The target was a nucleotidyltransferase family protein from Ignavibacteria bacterium.

Target sequence: MTEELDTLRRVVGKLEEGGFNYMLTGSMAMGFYSIPRMTRHSDIVIVLSDKDIGKFVRLFEEDFFVDEYMVRESWNSKLMFNIFDKKSLFKIDFIIMQNENYEVLKFERKRRFTFEGFEINVISIEDLIVSKLFWARNSESQSS

Starting nanobody, numbered sequentially along its chain: EVQLVESGGGLVQAGGSLRLSCVASGISIRNLALAWYRQPPGNERDWVATIYGSQTDYADSVKGRFTVSRDNAKNTLYLQMNSLEPEDTATYYCWDLNNDIWGQGTLVTVSS

Predicted starting complex, target first:
């Protein structure tokens, strides 16, 4: 198991222990559906309320670099925040789920996988494809 | 272009102190995870210290002697090195963990 996959396993374990609703997305999620791909980070969509930020931080702070101020700022601004594994220094990007119809539907369609002895929630293949096509179109039209 | 430039290295006697700087350009360091690594002559890079937000962490070999800090207004990461030992001789690098960008390094030589 690579260091990034071990980091992901430990993150998922903590999220499950804490009862957080989450799903893996992005390039790492693509590997669950077809082609192995090298990736330098993991992207996780999380349902996170203001009242649960403290619990989230305490769950991760022993093993991960996590900054409560940055998490709260990201929550207020509807942006993403990062944590970094103290052991491997690999990055996990958390995207805070917005309460919008399509975002909620994507979360309801998430799939459960068993991978190398642990279970993980992953964005559906349909929603992953749509997101990839949308991001690719917008990136090419907005780049340079 | 995002760039990191280390400075402040040099020759110092054992027991002495030195402060390294890593100036970032092209990006604000405010929300970055930043680290110091060092590469002793003929060896691989070893982790020294990491700073993210208000949190810091250190390799066991430098705890209590080295302090990582930053100044967001100057966009600069620092490594304060006290009680230097000959074993601290190395090229010191700063690393932007968010963007996977390294500086060029600055040489620290600790003489007996």
């Amino acid at each position: 198991m690579t260091e990034e996959l071990d980091t992901l396993r430990r993150v998922v374990g903590k999220l499950e222990e804490g009862g957080f609703n989450y799903m893996l997305t992005g390039s790492m999620a693509m590997g669950f559906y077809s082609i192995p791909r090298m990736t330098r980070h993991s992207d996780i969509v999380i349902v996170l309320s203001d009242k649960d930020i403290g619990k989230f931080v305490r769950l991760f702070e022993e093993d991960f670099f996590v900054d409560e101020y940055m998490v709260r700022e990201s929550w207020n601004s509807k942006l993403m925040f990062n944590i970094f594994d103290k052991k491997s220094l690999f990055k996990i990007d958390f995207i805070i789920m917005q309460n919008e119809n399509y975002e909620v539907l994507k979360f309801e369609r998430k799939r459960r996988f068993t991978f190398e002895g642990f279970e993980i929630n992953v964005i559906s293949i349909e929603d992953l494809i749509v997101s990839k096509l949308f991001w690719a179109r917008n990136s090419e039209s907005q780049s340079s | 272009e995002v760039q990191l430039v280390e400075s402040g290295g040099g020759l110092v006697q054992a027991g002495g102190s030195l402060r390294l700087s890593c100036v970032a350009s092209g990006i604000s360091i405010r929300n970055l995870a930043l680290a110091w690594y060092r590469q002793p002559p003929g060896n691989e890079r070893d982790w020294v210290a990491t700073i993210y937000g208000s949190q810091t962490d250190y390799a066991d070999s430098v705890k209590g002697r080295f302090t990582v800090s930053r100044d967001n207004a100057k966009n600069t990461l620092y490594l304060q090195m006290n009680s230097l030992e000959p074993e601290d001789t190395a090229t010191y690098y700063c690393w932007d963990l968010n963007n996977d960008i390294w500086g060029q390094g600055t040489l620290v030589t600790v003489s007996s």

All structures and binding changes described here came from computational prediction, not measurement.

## Mutant 1: positions 50 and 55

The predicted affinity conferred by T to I at position 50 and Q to F at position 55, both in the binder's CDR2, fell far below that of the starting design, which remained the template. Both original residues had rested against target F65, and Q55 had also hydrogen-bonded to the backbone of target V66. The mutant could not be placed on the target with confidence. Larger hydrophobic side chains may have crowded F65, but the effects of the two mutations could not be separated.

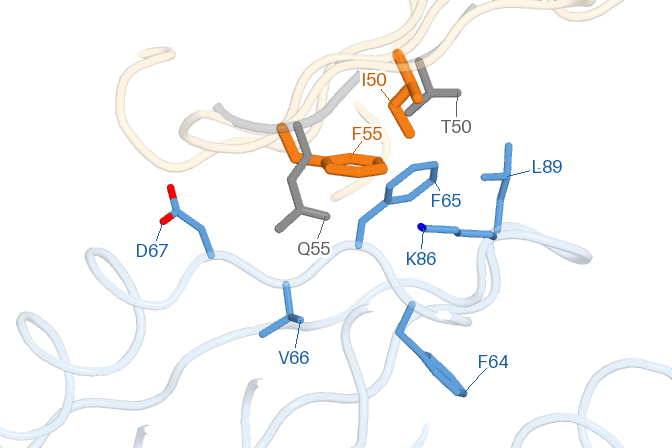
T to I at position 50 and Q to F at position 55 near target F65 and V66, with old side chains gray, new ones orange and target residues blue. These views use one predicted model apiece and draw its polar contacts as dashes; the text counts only contacts that most of the models share.

## Mutant 2: positions 30 and 97

With R to E at position 30 in CDR1 and L to K at position 97 in CDR3, the nanobody was predicted to be a much weaker binder than the template. R30 had only grazed target M70, whereas L97 had lain against target F84 and L89. No reliable binding arrangement emerged. A charged lysine would be a poor partner for those hydrophobic residues, although the charge reversal at position 30 could also have contributed.

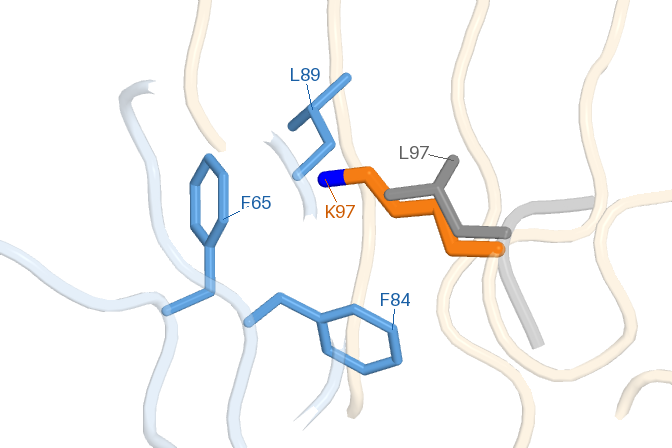
L to K at position 97, with target F65, F84 and L89.

## Mutant 3: positions 56 and 95

Together, T to F at position 56 in CDR2 and W to M at position 95 in CDR3 made the binder stickier toward the target in the prediction, and this mutant became the template. F56 only brushed target F65, as the threonine had. W95 had packed against target L89, while M95 made no consistent contact. Elsewhere, binder N98 gained packing against target F84. Removing the bulky tryptophan may have let CDR3 settle differently, but neither mutation could be credited individually.

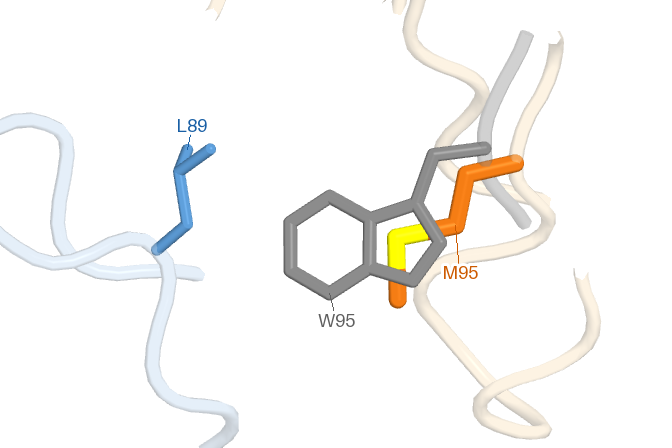
W to M at position 95, with target L89.

## Mutant 4: position 57

The computed affinity with D to N at position 57 in CDR2 trailed that of the template. Both side chains packed against target F65, so the contacts did not explain the drop. Asparagine has nearly the shape of aspartate without its charge, which suggested an electrostatic contribution.

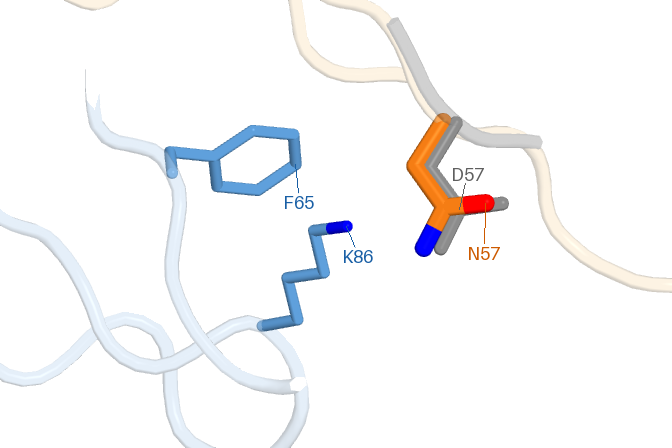
D to N at position 57, with target F65 and K86.

## Mutant 5: positions 52 and 98

The mutant carrying Y to D at position 52 in CDR2 and N to D at position 98 in CDR3 was modelled as a far weaker binder than the template. Y52 had packed against target F65, V66, M70 and F84 and hydrogen-bonded to the backbone of target N82. Binder N98 had hydrogen-bonded to N82, leaned on F84 and made a backbone hydrogen bond with target K91. The mutant had no dependable fit. Losing an aromatic ring and bringing negative charges to a largely hydrophobic surface were both plausible causes.

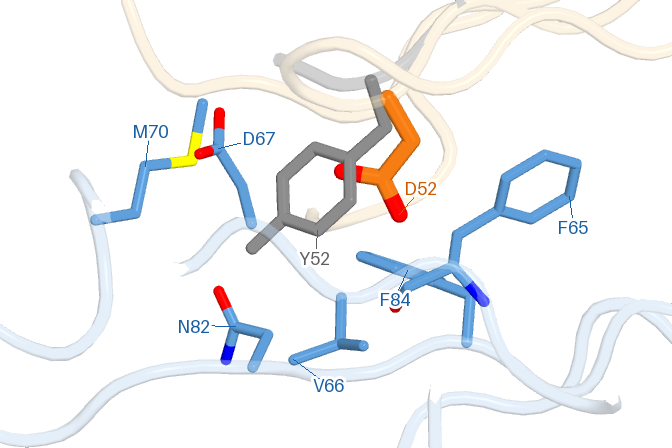
Y to D at position 52, laid onto the template's pose, with target F65, V66, M70, N82 and F84.

## Mutant 6: position 57

Changing D to S at position 57 left the binder less sticky than the template, according to the prediction. Serine still packed against target F65, so again the contacts offered no explanation. Two neutral polar replacements of different sizes had now fallen short, consistent with a preference for the carboxylate, although no salt bridge to the target was seen for D57.

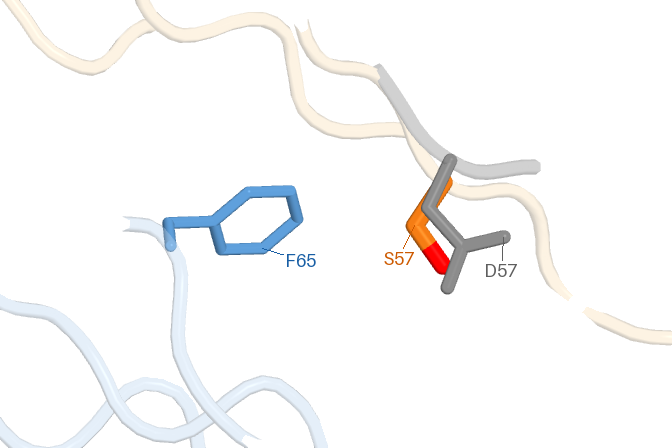
D to S at position 57, with target F65.

## Mutant 7: positions 33 and 56

The expected affinity with A to P at position 33 in CDR1 and F to T at position 56 was far below the template's. A33 had sat against target F84, and F56 had made only glancing contact with target F65. No credible complex was predicted. Since the starting design had accommodated T56, suspicion fell on proline, which restricts the backbone and removes its hydrogen-bond donor, but it was not tested alone.

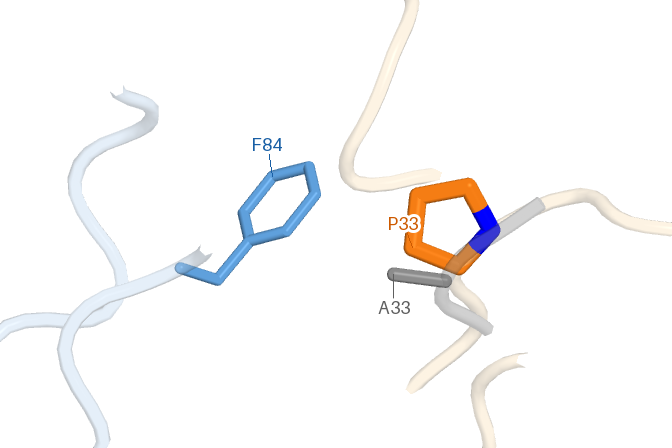
A to P at position 33, with target F84.

## Mutant 8: position 50

Set against the template, the mutant with T to Q at position 50 was predicted to be a much weaker binder. T50 had packed against target F65, and with glutamine the binder found no convincing position on the target. This mutation alone was enough for the loss. Both replacements tried here, isoleucine and glutamine, were larger than threonine, suggesting that there was little spare room beside F65.

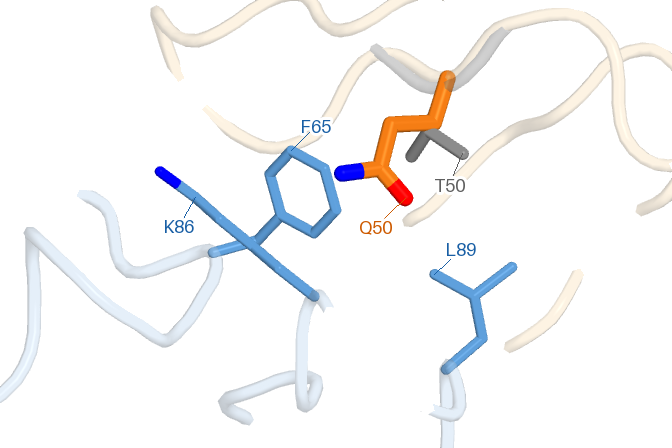
T to Q at position 50, laid onto the template's pose, with target F65, K86 and L89.

## Mutant 9: positions 56 and 97

Combining F to T at position 56 with L to A at position 97 made the binder about as sticky as the template in the model, and the template was kept. T56 skimmed target F65 as F56 had. A97 retained the leucine's contacts with target F84 and L89, although framework residue W47 of the binder lost its packing against L89. Unless the mutations offset each other, a small nonpolar residue sufficed at position 97. The tolerance of T56 also strengthened the case against proline in mutant 7.

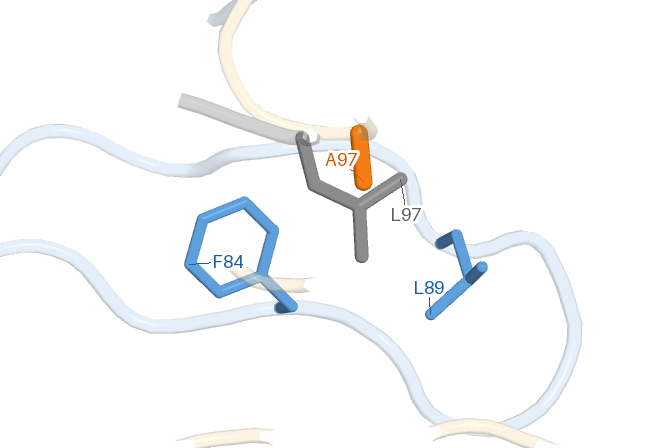
L to A at position 97, with target F84 and L89.

## Mutant 10: position 55

The predicted affinity conferred by Q to M at position 55 exceeded that of the template, and the mutation was carried forward. Q55 had packed against target F65 and hydrogen-bonded to the backbone of target V66. Methionine gave up that bond but lay against target E61, F65 and V66. Broader packing apparently outweighed the polar contact. Its flexible chain may also have fitted where the rigid phenylalanine of mutant 1 could not, though that comparison was confounded by the accompanying mutation at position 50.

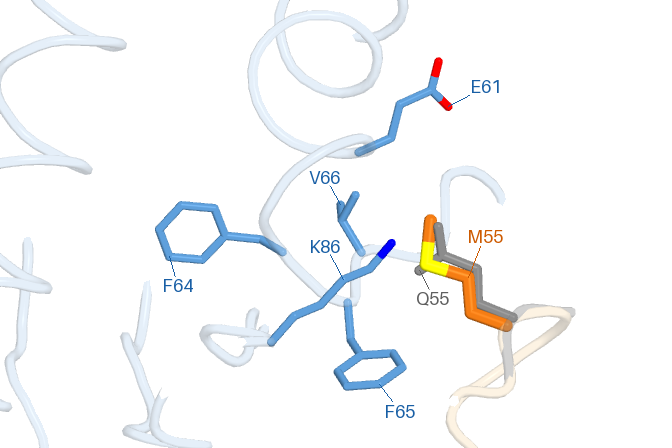
Q to M at position 55, with target E61, F65 and V66.

## Mutant 11: position 56

The mutant with F to K at position 56 was computed to be a roughly equivalent binder to the template, and was not adopted. F56 had lain at the fringe of target F65, and lysine made no lasting target contact. Binder Y37 gained packing on target L89, W47 gained packing on F65, and S54 gained a hydrogen bond to target D67. Meanwhile, binder M55 lost target E61 and V66, and D57 lost F65. These shifts seemed to balance, and the side chain at position 56 appeared to matter little.

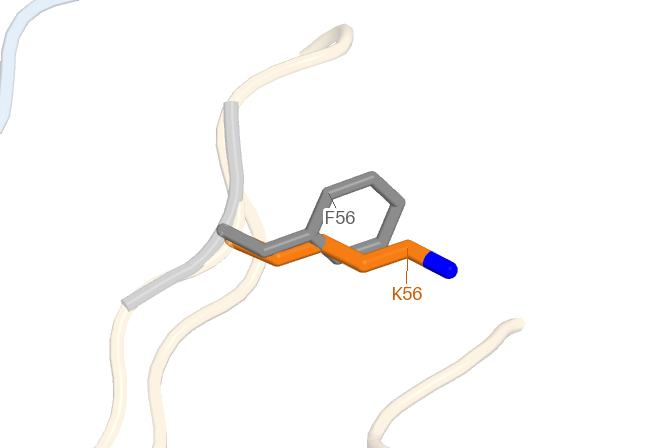
F to K at position 56, with the old binder laid onto the new pose and no target residue close enough to be drawn.

## Mutant 12: position 31

In the prediction, N to R at position 31 in CDR1 rendered the binder stickier, and this mutant became the template. N31 had simply packed against target M70. Arginine kept that packing and added a salt bridge with target E73, a hydrogen bond to S74, and hydrogen bonds to the backbones of M70 and M80. Its length and its guanidinium group, which donates hydrogen bonds in several directions, probably suited this cluster of acceptors.

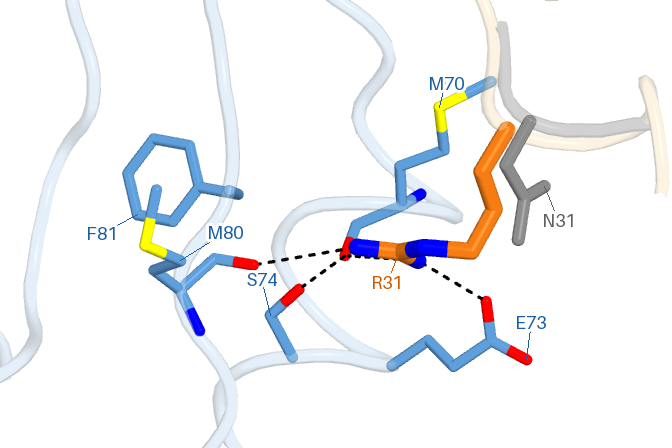
N to R at position 31, with target M70, E73, S74 and M80.

## Mutant 13: position 31

The modelled affinity with R to K at position 31 trailed that of the template. Lysine preserved the salt bridge with target E73 but lost the packing against M70 and the hydrogen bonds to M70, S74 and M80. Positive charge alone therefore seemed insufficient to reproduce the benefit of arginine.

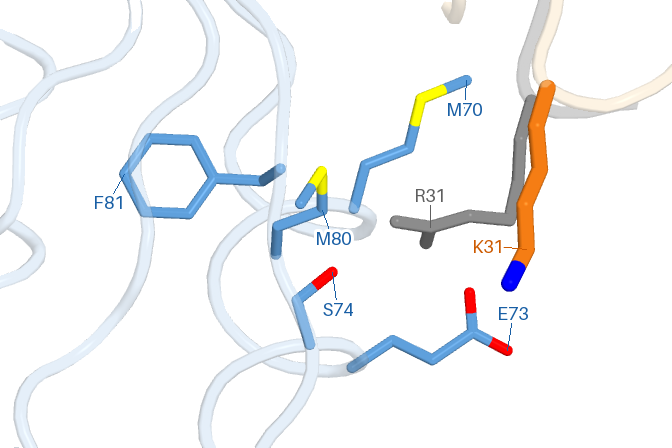
R to K at position 31, with target M70, E73, S74 and M80.

## Mutant 14: position 52

The mutant with Y to F at position 52 was predicted to bind about as well as the template, which stayed in place. Phenylalanine kept the packing against target F65, V66, M70 and F84 but lacked the hydrogen bond to the backbone of target N82. The tyrosine hydroxyl thus appeared dispensable.

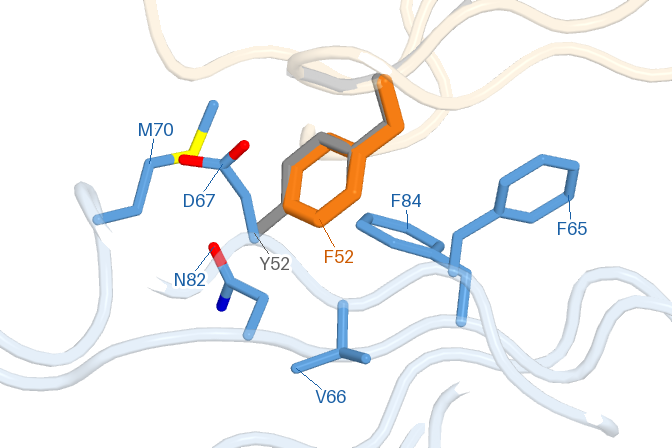
Y to F at position 52, with target F65, V66, M70, N82 and F84.

## Mutant 15: position 52

Changing Y to N at position 52 made the binder far less sticky in the prediction. Where tyrosine had spanned target F65, V66, M70 and F84, asparagine yielded no trustworthy binding mode. Together with the tolerated phenylalanine and the aspartate of mutant 5, this suggested that the site depended on a large hydrophobic ring that small polar side chains could not replace.

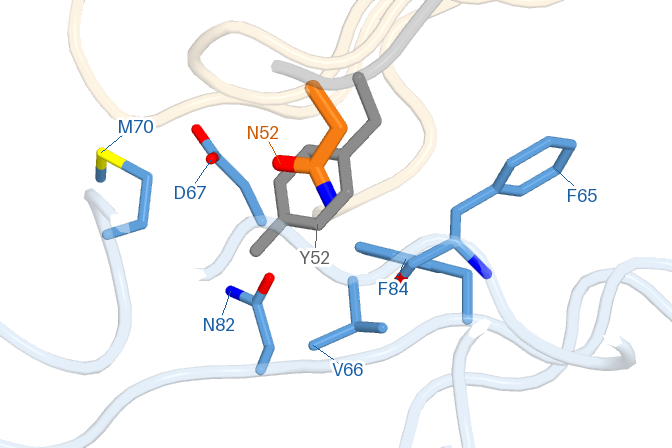
Y to N at position 52, laid onto the template's pose, with target F65, V66, M70, N82 and F84.

## The design and the target's preferences

The best design was mutant 12, which carried N to R at position 31, Q to M at position 55, T to F at position 56 and W to M at position 95. It had a confidently modelled interface and was predicted to bind far better than the starting nanobody.

Final sequence: EVQLVESGGGLVQAGGSLRLSCVASGISIRRLALAWYRQPPGNERDWVATIYGSMFDYADSVKGRFTVSRDNAKNTLYLQMNSLEPEDTATYYCMDLNNDIWGQGTLVTVSS

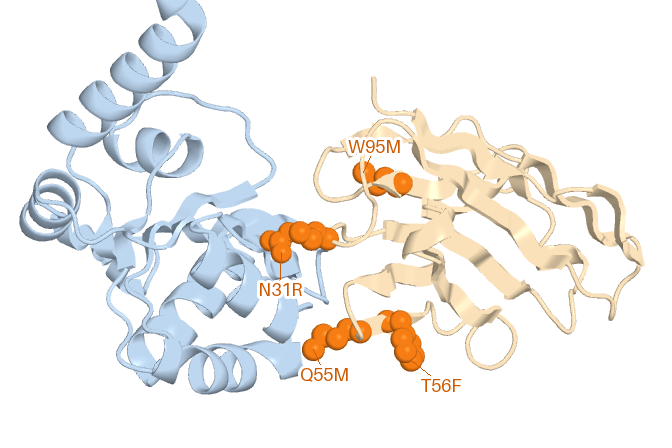
The whole final complex, with the target pale blue, the binder pale orange and side chains that differ from the start as orange spheres.

The predictions favored covering the target's hydrophobic F65, V66, M70, F84 and L89 while satisfying the polar groups beside them. On the binder, this meant an aromatic Y or F at position 52, a compact T at 50, a flexible M at 55 and D at 57, all against F65. Arginine was preferred at position 31 for its network around target E73, with which binder R30 also formed a salt bridge in the final design. Binder A33, W47, N98 and a nonpolar residue at 97 covered target F84 and L89, though none was varied alone. Position 56 was permissive, and position 95 did not need tryptophan.

The predictions disfavored a small polar residue at binder position 52, glutamine at 50, neutral N or S at 57 and lysine in place of R31. They also gave reason to avoid E30, P33, I50, F55, K97 and D98, although each of these was seen only alongside another mutation.